The binder covers a loop-rich patch on a DUF427 domain-containing protein, where exposed valine, proline and tryptophan side chains lie among lysines and acidic residues.

Target sequence: MPVAKYKGVVLADSKVTEKVEGNHYFPPESVNMEYFRDSDTVTVCPWKGKGSYYDIVLEDSTLKDGAWYYPQPKPAASNIKGYLAFDTRGGVEITD

Starting minibinder, 88 residues: GPNIGFEATDTSQKKEGGKWKAVIETPEGEISASGFDTKKEAINKAADIVEEMMYEFMEKVKKKYPDISLKDIEKQIIVRHKKKKPPP

Predicted starting complex, target first:
Amino acid sequence: MPVAKYKGVVLADSKVTEKVEGNHYFPPESVNMEYFRDSDTVTVCPWKGKGSYYDIVLEDSTLKDGAWYYPQPKPAASNIKGYLAFDTRGGVEITD
Amino acid sequence: GPNIGFEATDTSQKKEGGKWKAVIETPEGEISASGFDTKKEAINKAADIVEEMMYEFMEKVKKKYPDISLKDIEKQIIVRHKKKKPPP
Repeated sequence: MPVAKYKGVVLADSKVTEKVEGNHYFPPESVNMEYFRDSDTVTVCPWKGKGSYYDIVLEDSTLKDGAWYYPQPKPAASNIKGYLAFDTRGGVEITD
Repeated sequence: GPNIGFEATDTSQKKEGGKWKAVIETPEGEISASGFDTKKEAINKAADIVEEMMYEFMEKVKKKYPDISLKDIEKQIIVRHKKKKPPP
């Protein structure tokens, strides 16, 4: 069962995720949205489309652009529409 | 992140008169969008233009190499836009 944590705080847990390019993409209903704030960061992937970002904000810590998602993905990424992935290099831990 | 592409956030600014302009630098030049009520709208519009440019590039590559994989298309994008490699 995939679980995403940052500094001991559970950000998301789900029985199922979509795995794309080595990242777990969590269904939006499995995400604790109270820890996320909109970021102005946008990236463009050639086959997934425009990526939107959140900062992960805890009481004492912020991980800038720690999560991303594709609100209107291109067809090849339709299976992850609205799903969140996390910056594991920035300190988000994924356990399965 | 694991995404390839162009980042739009650091070039956005509010123009005199209260409207936003977003700018995205690409290897082929600057892409901009102006006249928006919010920073996010300007960024999203500029990103739409970049997305269309990348789609057209992908279509050209697929036409030349019909059996090319998404991973190989990604490599072509990375080589062309190497300066757009964000640190995680």

Initially, binder helix 1 lies along target V44 and P46 and forms salt bridges with target D40, K50 and K74, while helix 2 meets target P46 and W47. All structures and outcomes here are computed predictions, untested at the bench. Each mutant is compared with the parent sequence, meaning the best design so far, and residues belong to the binder unless marked as the target's.

## Mutant 1: V50M/I77N

Our calculations indicate that V50M/I77N disfavors complex formation. In the parent, V50 rests on target V44 and I77 on target P46. The mutant cannot be placed reliably, so lost hydrophobic packing is only a plausible explanation.

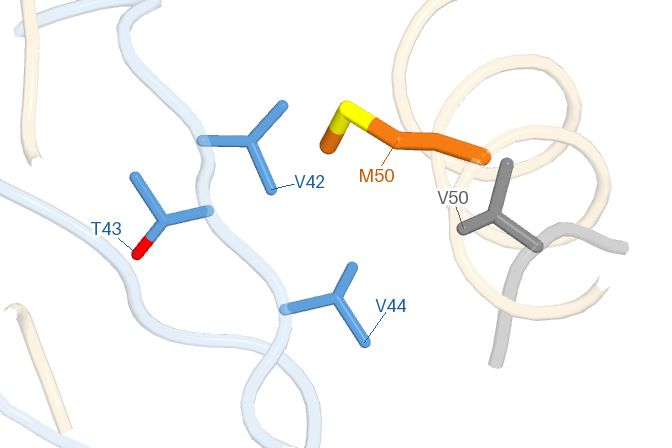
V50M beside target V42, T43 and V44, with the old side chain gray, the new one orange and target residues blue. Only one of the repeated predictions is pictured each time, with dashes for its possible hydrogen bonds; the discussion ignores those that don't recur across predictions.

## Mutant 2: G1S/F6N

The G1S/F6N variant shows essentially unchanged predicted binding, and the parent stays. Both original residues only graze the target. The binder shifts and loses the backbone hydrogen bond from A8 to target V42, suggesting that this loop contact is dispensable.

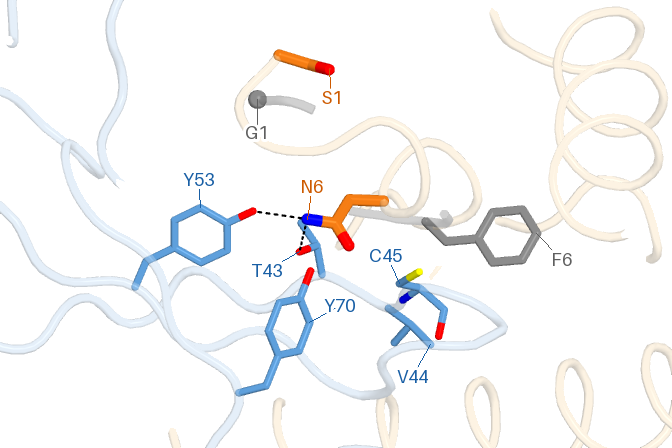
G1S/F6N with target T43, V44, C45, Y53 and Y70, the old binder overlaid on the new pose.

## Mutant 3: A47K/E74G

With A47K/E74G, the binder is expected to bind far less avidly, and no dependable pose emerges. A47 sits against target K50, which might repel an incoming lysine, while glycine could loosen helix 2.

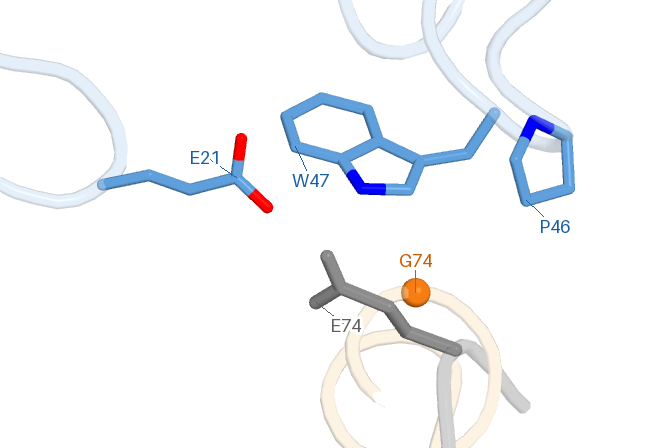
E74G overlaid on the earlier pose, with target E21, P46 and W47.

## Mutant 4: L70F/K71E

Our calculations indicate that L70F/K71E favors complex formation, so this becomes the parent sequence. F70 keeps leucine's contact with target W47 and also reaches target A76, while position 71 makes no lasting contact before or after. Elsewhere, N44 gains a hydrogen bond to target K50, and Y55 meets target K74. A broader aromatic surface may explain the gain, though neither substitution is tested alone.

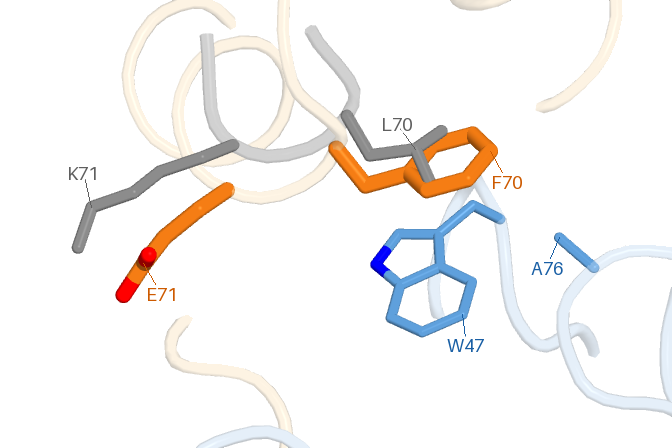
L70F/K71E with target W47 and A76.

## Mutant 5: E59K/K84F

The E59K/K84F variant shows better predicted binding, and both substitutions carry forward. Neither position holds the target before or after, so direct contacts don't explain this. Elsewhere, E51 gains a hydrogen bond to the backbone of target K50, and P88 leaves target W68.

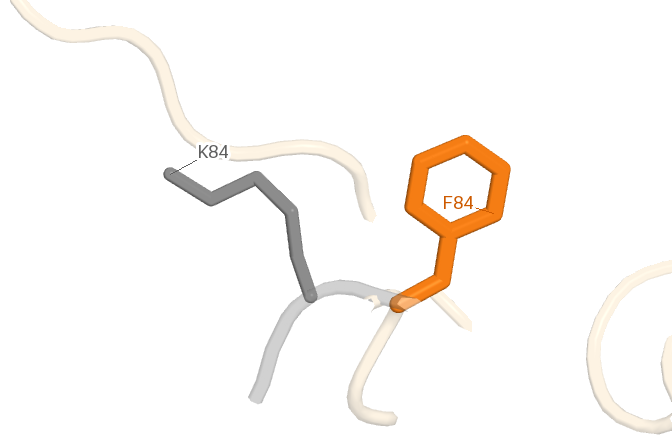
K84F, with no target residue close enough to draw.

## Mutant 6: V50L/F70Y/E74Y/R80K

With V50L/F70Y/E74Y/R80K, the binder is predicted to bind more avidly, and all four enter the parent sequence. L50 stays on target V44, Y70 stays on target W47 and A76, and position 80 remains off the interface.

E74 hydrogen-bonds to target W47 but sits near the negative charge of target E21. Y74 gives up that bond and lies against target E21, C45, P46 and W47. The pose shifts, drawing I77 off target P46 and letting E71 touch target W47 and hydrogen-bond to the backbone of target E21. Less repulsion and wider packing are plausible causes, but the credit belongs to the set.

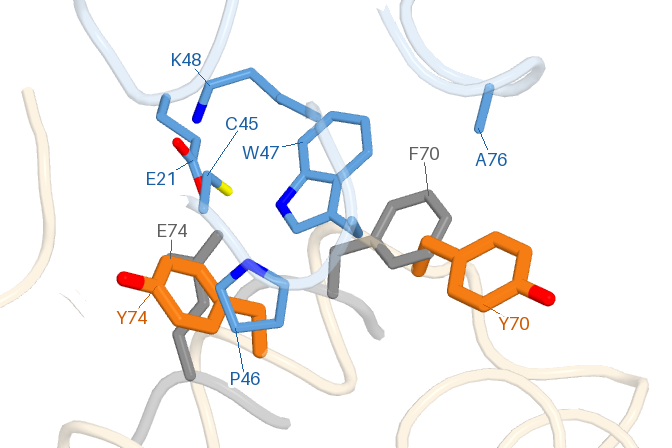
F70Y/E74Y with target E21, C45, P46, W47, K48 and A76.

## Mutant 7: N44L/A47V/D48I/P87L

By our calculations, N44L/A47V/D48I/P87L strongly disfavors complex formation. The parent holds target K50 through a hydrogen bond from N44, packing from A47 and a salt bridge from D48, while P87 touches target V44 and C45. The binder moves, and all these contacts disappear. Hydrophobic replacements probably leave the lysine's charge without partners.

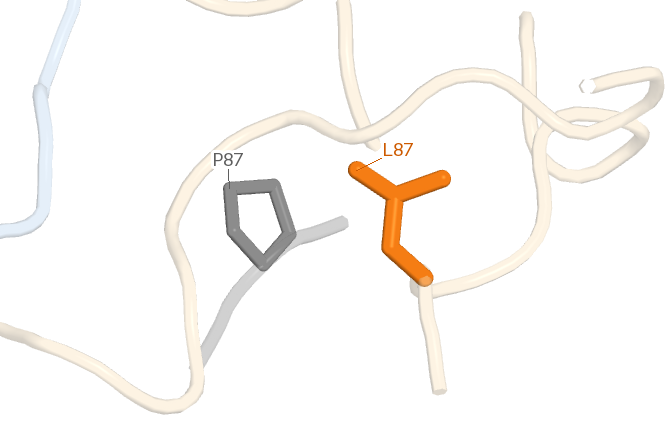
P87L, the old binder overlaid on the new pose, with no target residue close enough to draw.

## Mutant 8: F6K/A8L/A47V/E51Y

The F6K/A8L/A47V/E51Y variant shows much poorer predicted binding. Y51 settles on target V44 and P46, forfeiting glutamate's salt bridge to target K74 and hydrogen bond to the backbone of target K50. Positions 6 and 47 disengage, and the shifted binder loses its salt bridges to target D40 and K50. New contacts from Y55 apparently cannot compensate.

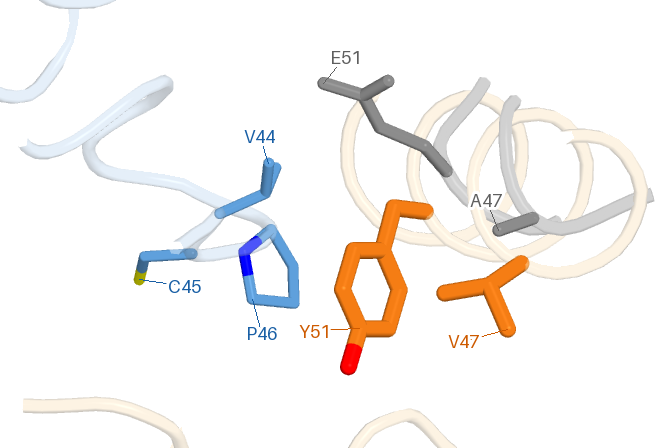
A47V/E51Y with target V44, C45 and P46, the old binder overlaid on the new pose.

## Mutant 9: G5N/Y70F

With G5N/Y70F, the binder is expected to bind less avidly. F70 still covers target W47 and A76, but position 5 no longer brushes target V44, and N44 loses its hydrogen bond to target K50. Either substitution could be responsible.

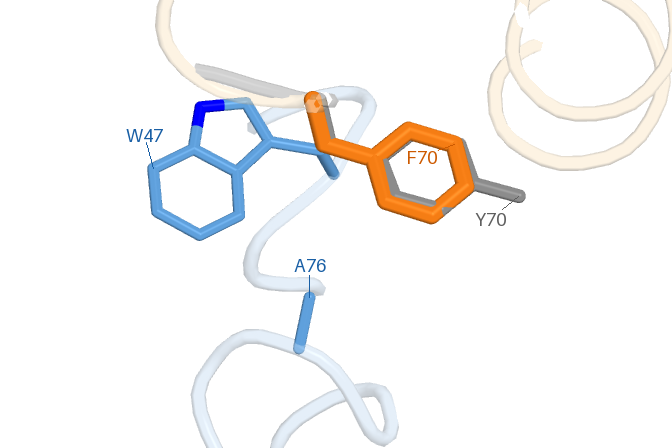
Y70F with target W47 and A76.

## Mutant 10: P27S/Y70F

Our calculations indicate that P27S/Y70F strongly disfavors complex formation. The pose shifts, F70 keeps target W47 but loses target A76, and the N44 hydrogen bond again breaks. Position 27 lies outside the interface, so removing its proline might act through the binder's fold.

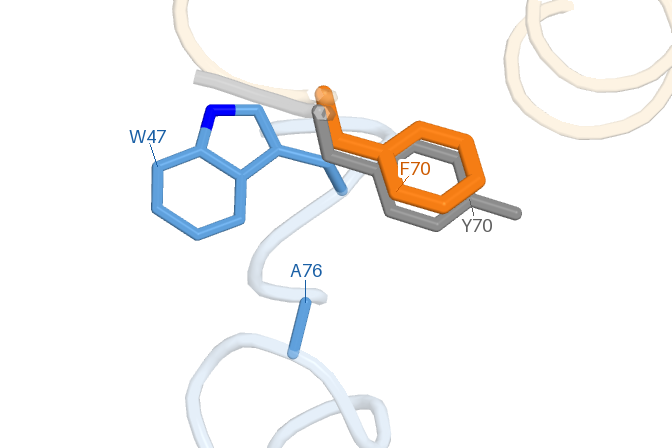
Y70F alongside target W47 and A76.

## Mutant 11: I4L/Y70F

The I4L/Y70F variant shows about the same predicted binding and is not kept. Position 4 has no stable contact in either form, and F70 preserves tyrosine's packing. The hydroxyl therefore looks optional, which points toward G5N and P27S as contributors to the preceding losses.

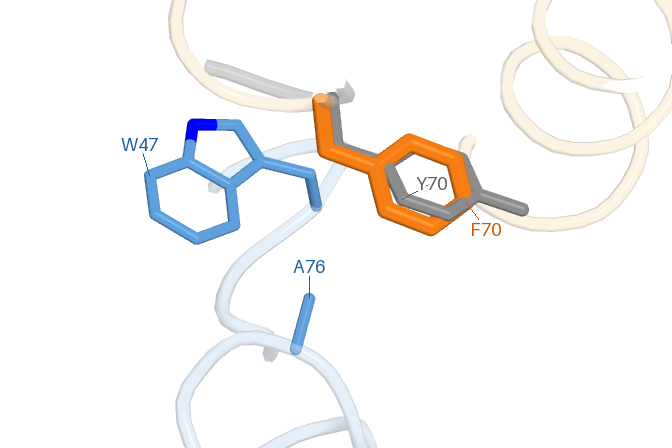
Y70F shown with target W47 and A76.

## Mutant 12: F6M/A8M

With F6M/A8M, the binder is expected to bind much as before, so the parent stays. M6 only skims target P46, where F6 sits firmly, while M8 gains packing against target V42 and T43. These changes may roughly cancel.

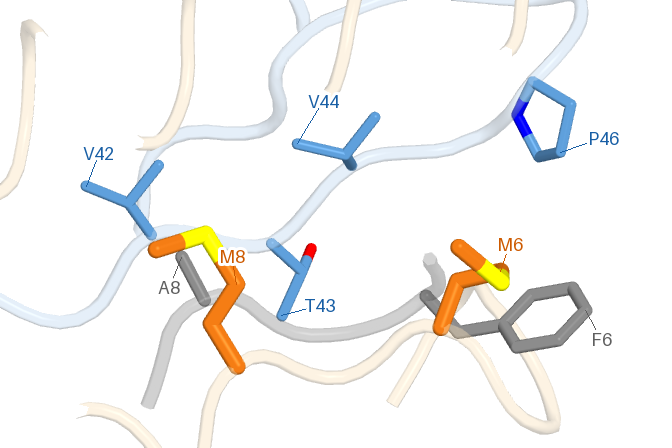
F6M/A8M with target V42, T43, V44 and P46.

## Mutant 13: D48Y/E51L

In our calculations, D48Y/E51L strongly disfavors complex formation. It removes the carboxylates that pair with target K50 and K74 from these positions. Y48 finds no steady partner, L51 rests on target V44 and P46, and the displaced binder also loses the N44 and A47 contacts with target K50. These acids probably help keep helix 1 in register.

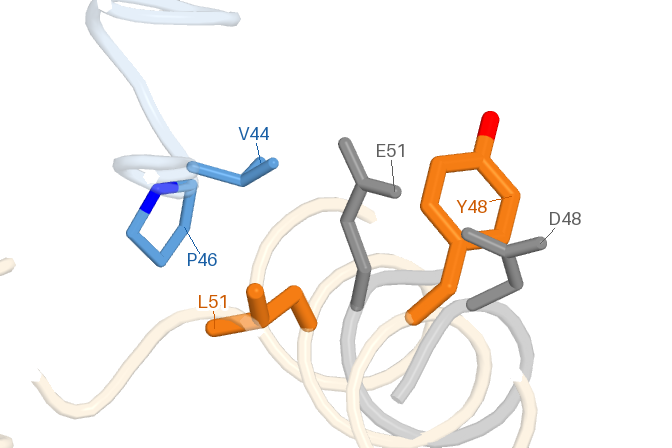
D48Y/E51L with target V44 and P46, the old binder overlaid on the new pose.

## Mutant 14: Y70I/E71K

The Y70I/E71K variant shows far poorer predicted binding. In a shifted pose, I70 touches target W47 but misses target A76, and K71 loses glutamate's hold on target E21 and W47. Lysine looks attractive near an acidic residue, but the backbone hydrogen bond and packing of E71 may matter more than charge.

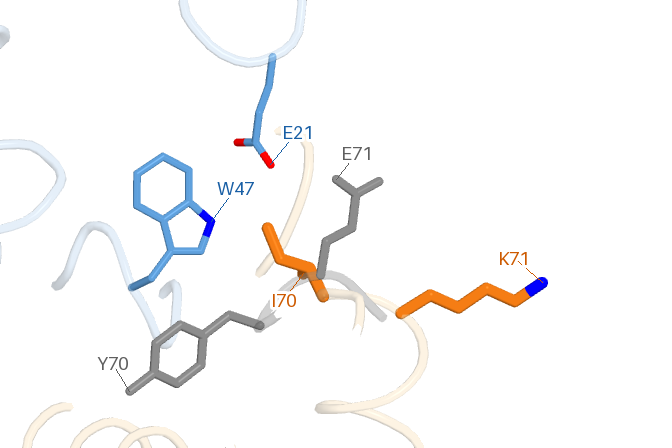
Y70I/E71K with target E21 and W47, the old binder overlaid on the new pose.

## Mutant 15: E71R/Y74W

With E71R/Y74W, the binder is predicted to bind much less avidly. R71 merely grazes target E21, without the backbone hydrogen bond, and W74 retains only target P46 among tyrosine's partners. The larger ring may fit poorly, although its effect cannot be separated from arginine's.

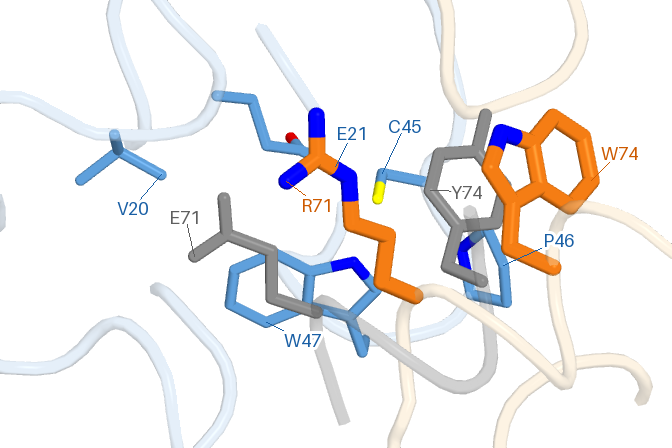
E71R/Y74W with target V20, E21, C45, P46 and W47.

## Mutant 16: D48T/E71R

Our calculations indicate that D48T/E71R strongly disfavors complex formation. There is no trustworthy pose to inspect, but replacing the partners of target K50 and E21 plausibly weakens the grip of both helices at once.

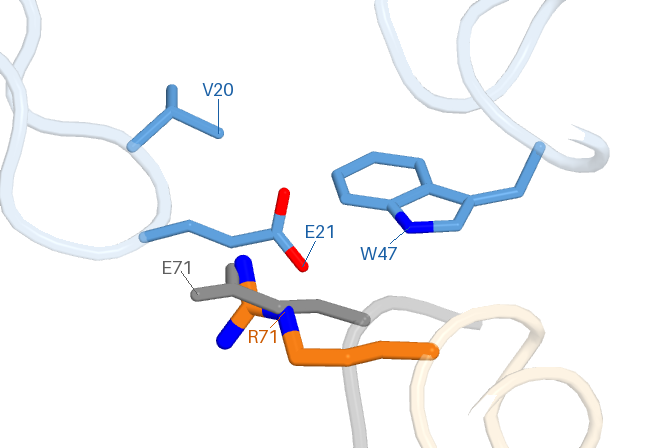
E71R with target V20, E21 and W47.

## What the target wants

The best design is mutant 6, predicted to bind far better than the start. It accumulates V50L/E59K/L70Y/K71E/E74Y/R80K/K84F.

Final sequence: GPNIGFEATDTSQKKEGGKWKAVIETPEGEISASGFDTKKEAINKAADILEEMMYEFMKKVKKKYPDISYEDIYKQIIVKHKKFKPPP

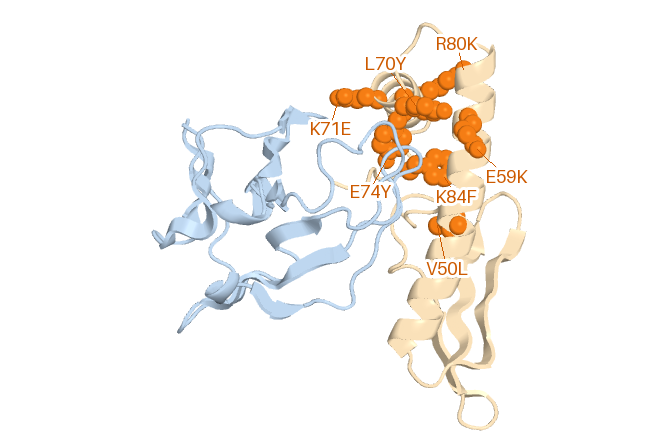
The final complex, with the target pale blue, the binder pale orange and side chains that differ from the start as orange spheres.

The predictions favor a hydrophobic center held in place by polar contacts. On helix 1, L50, M54 and M58 cover target V44, P46 and W47. Around them, target K50 is best served by a hydrogen-bonding N44, a small A47 and an acidic D48, while E51 and E52 pair with target K74, and K40 with target D40.

On helix 2, the favored arrangement is tyrosine or phenylalanine at 70 against target W47 and A76, glutamate at 71 reaching the backbone of target E21, and tyrosine at 74 spanning target E21, C45, P46 and W47. The binder's N-terminal loop tolerates several substitutions.

Since every mutant combines substitutions, individual preferences remain inferences. With that limit, the predictions argue against making the polar edge of helix 1 hydrophobic, enlarging A47, putting a positive charge at 71 in the final pose, or placing glycine or tryptophan at 74.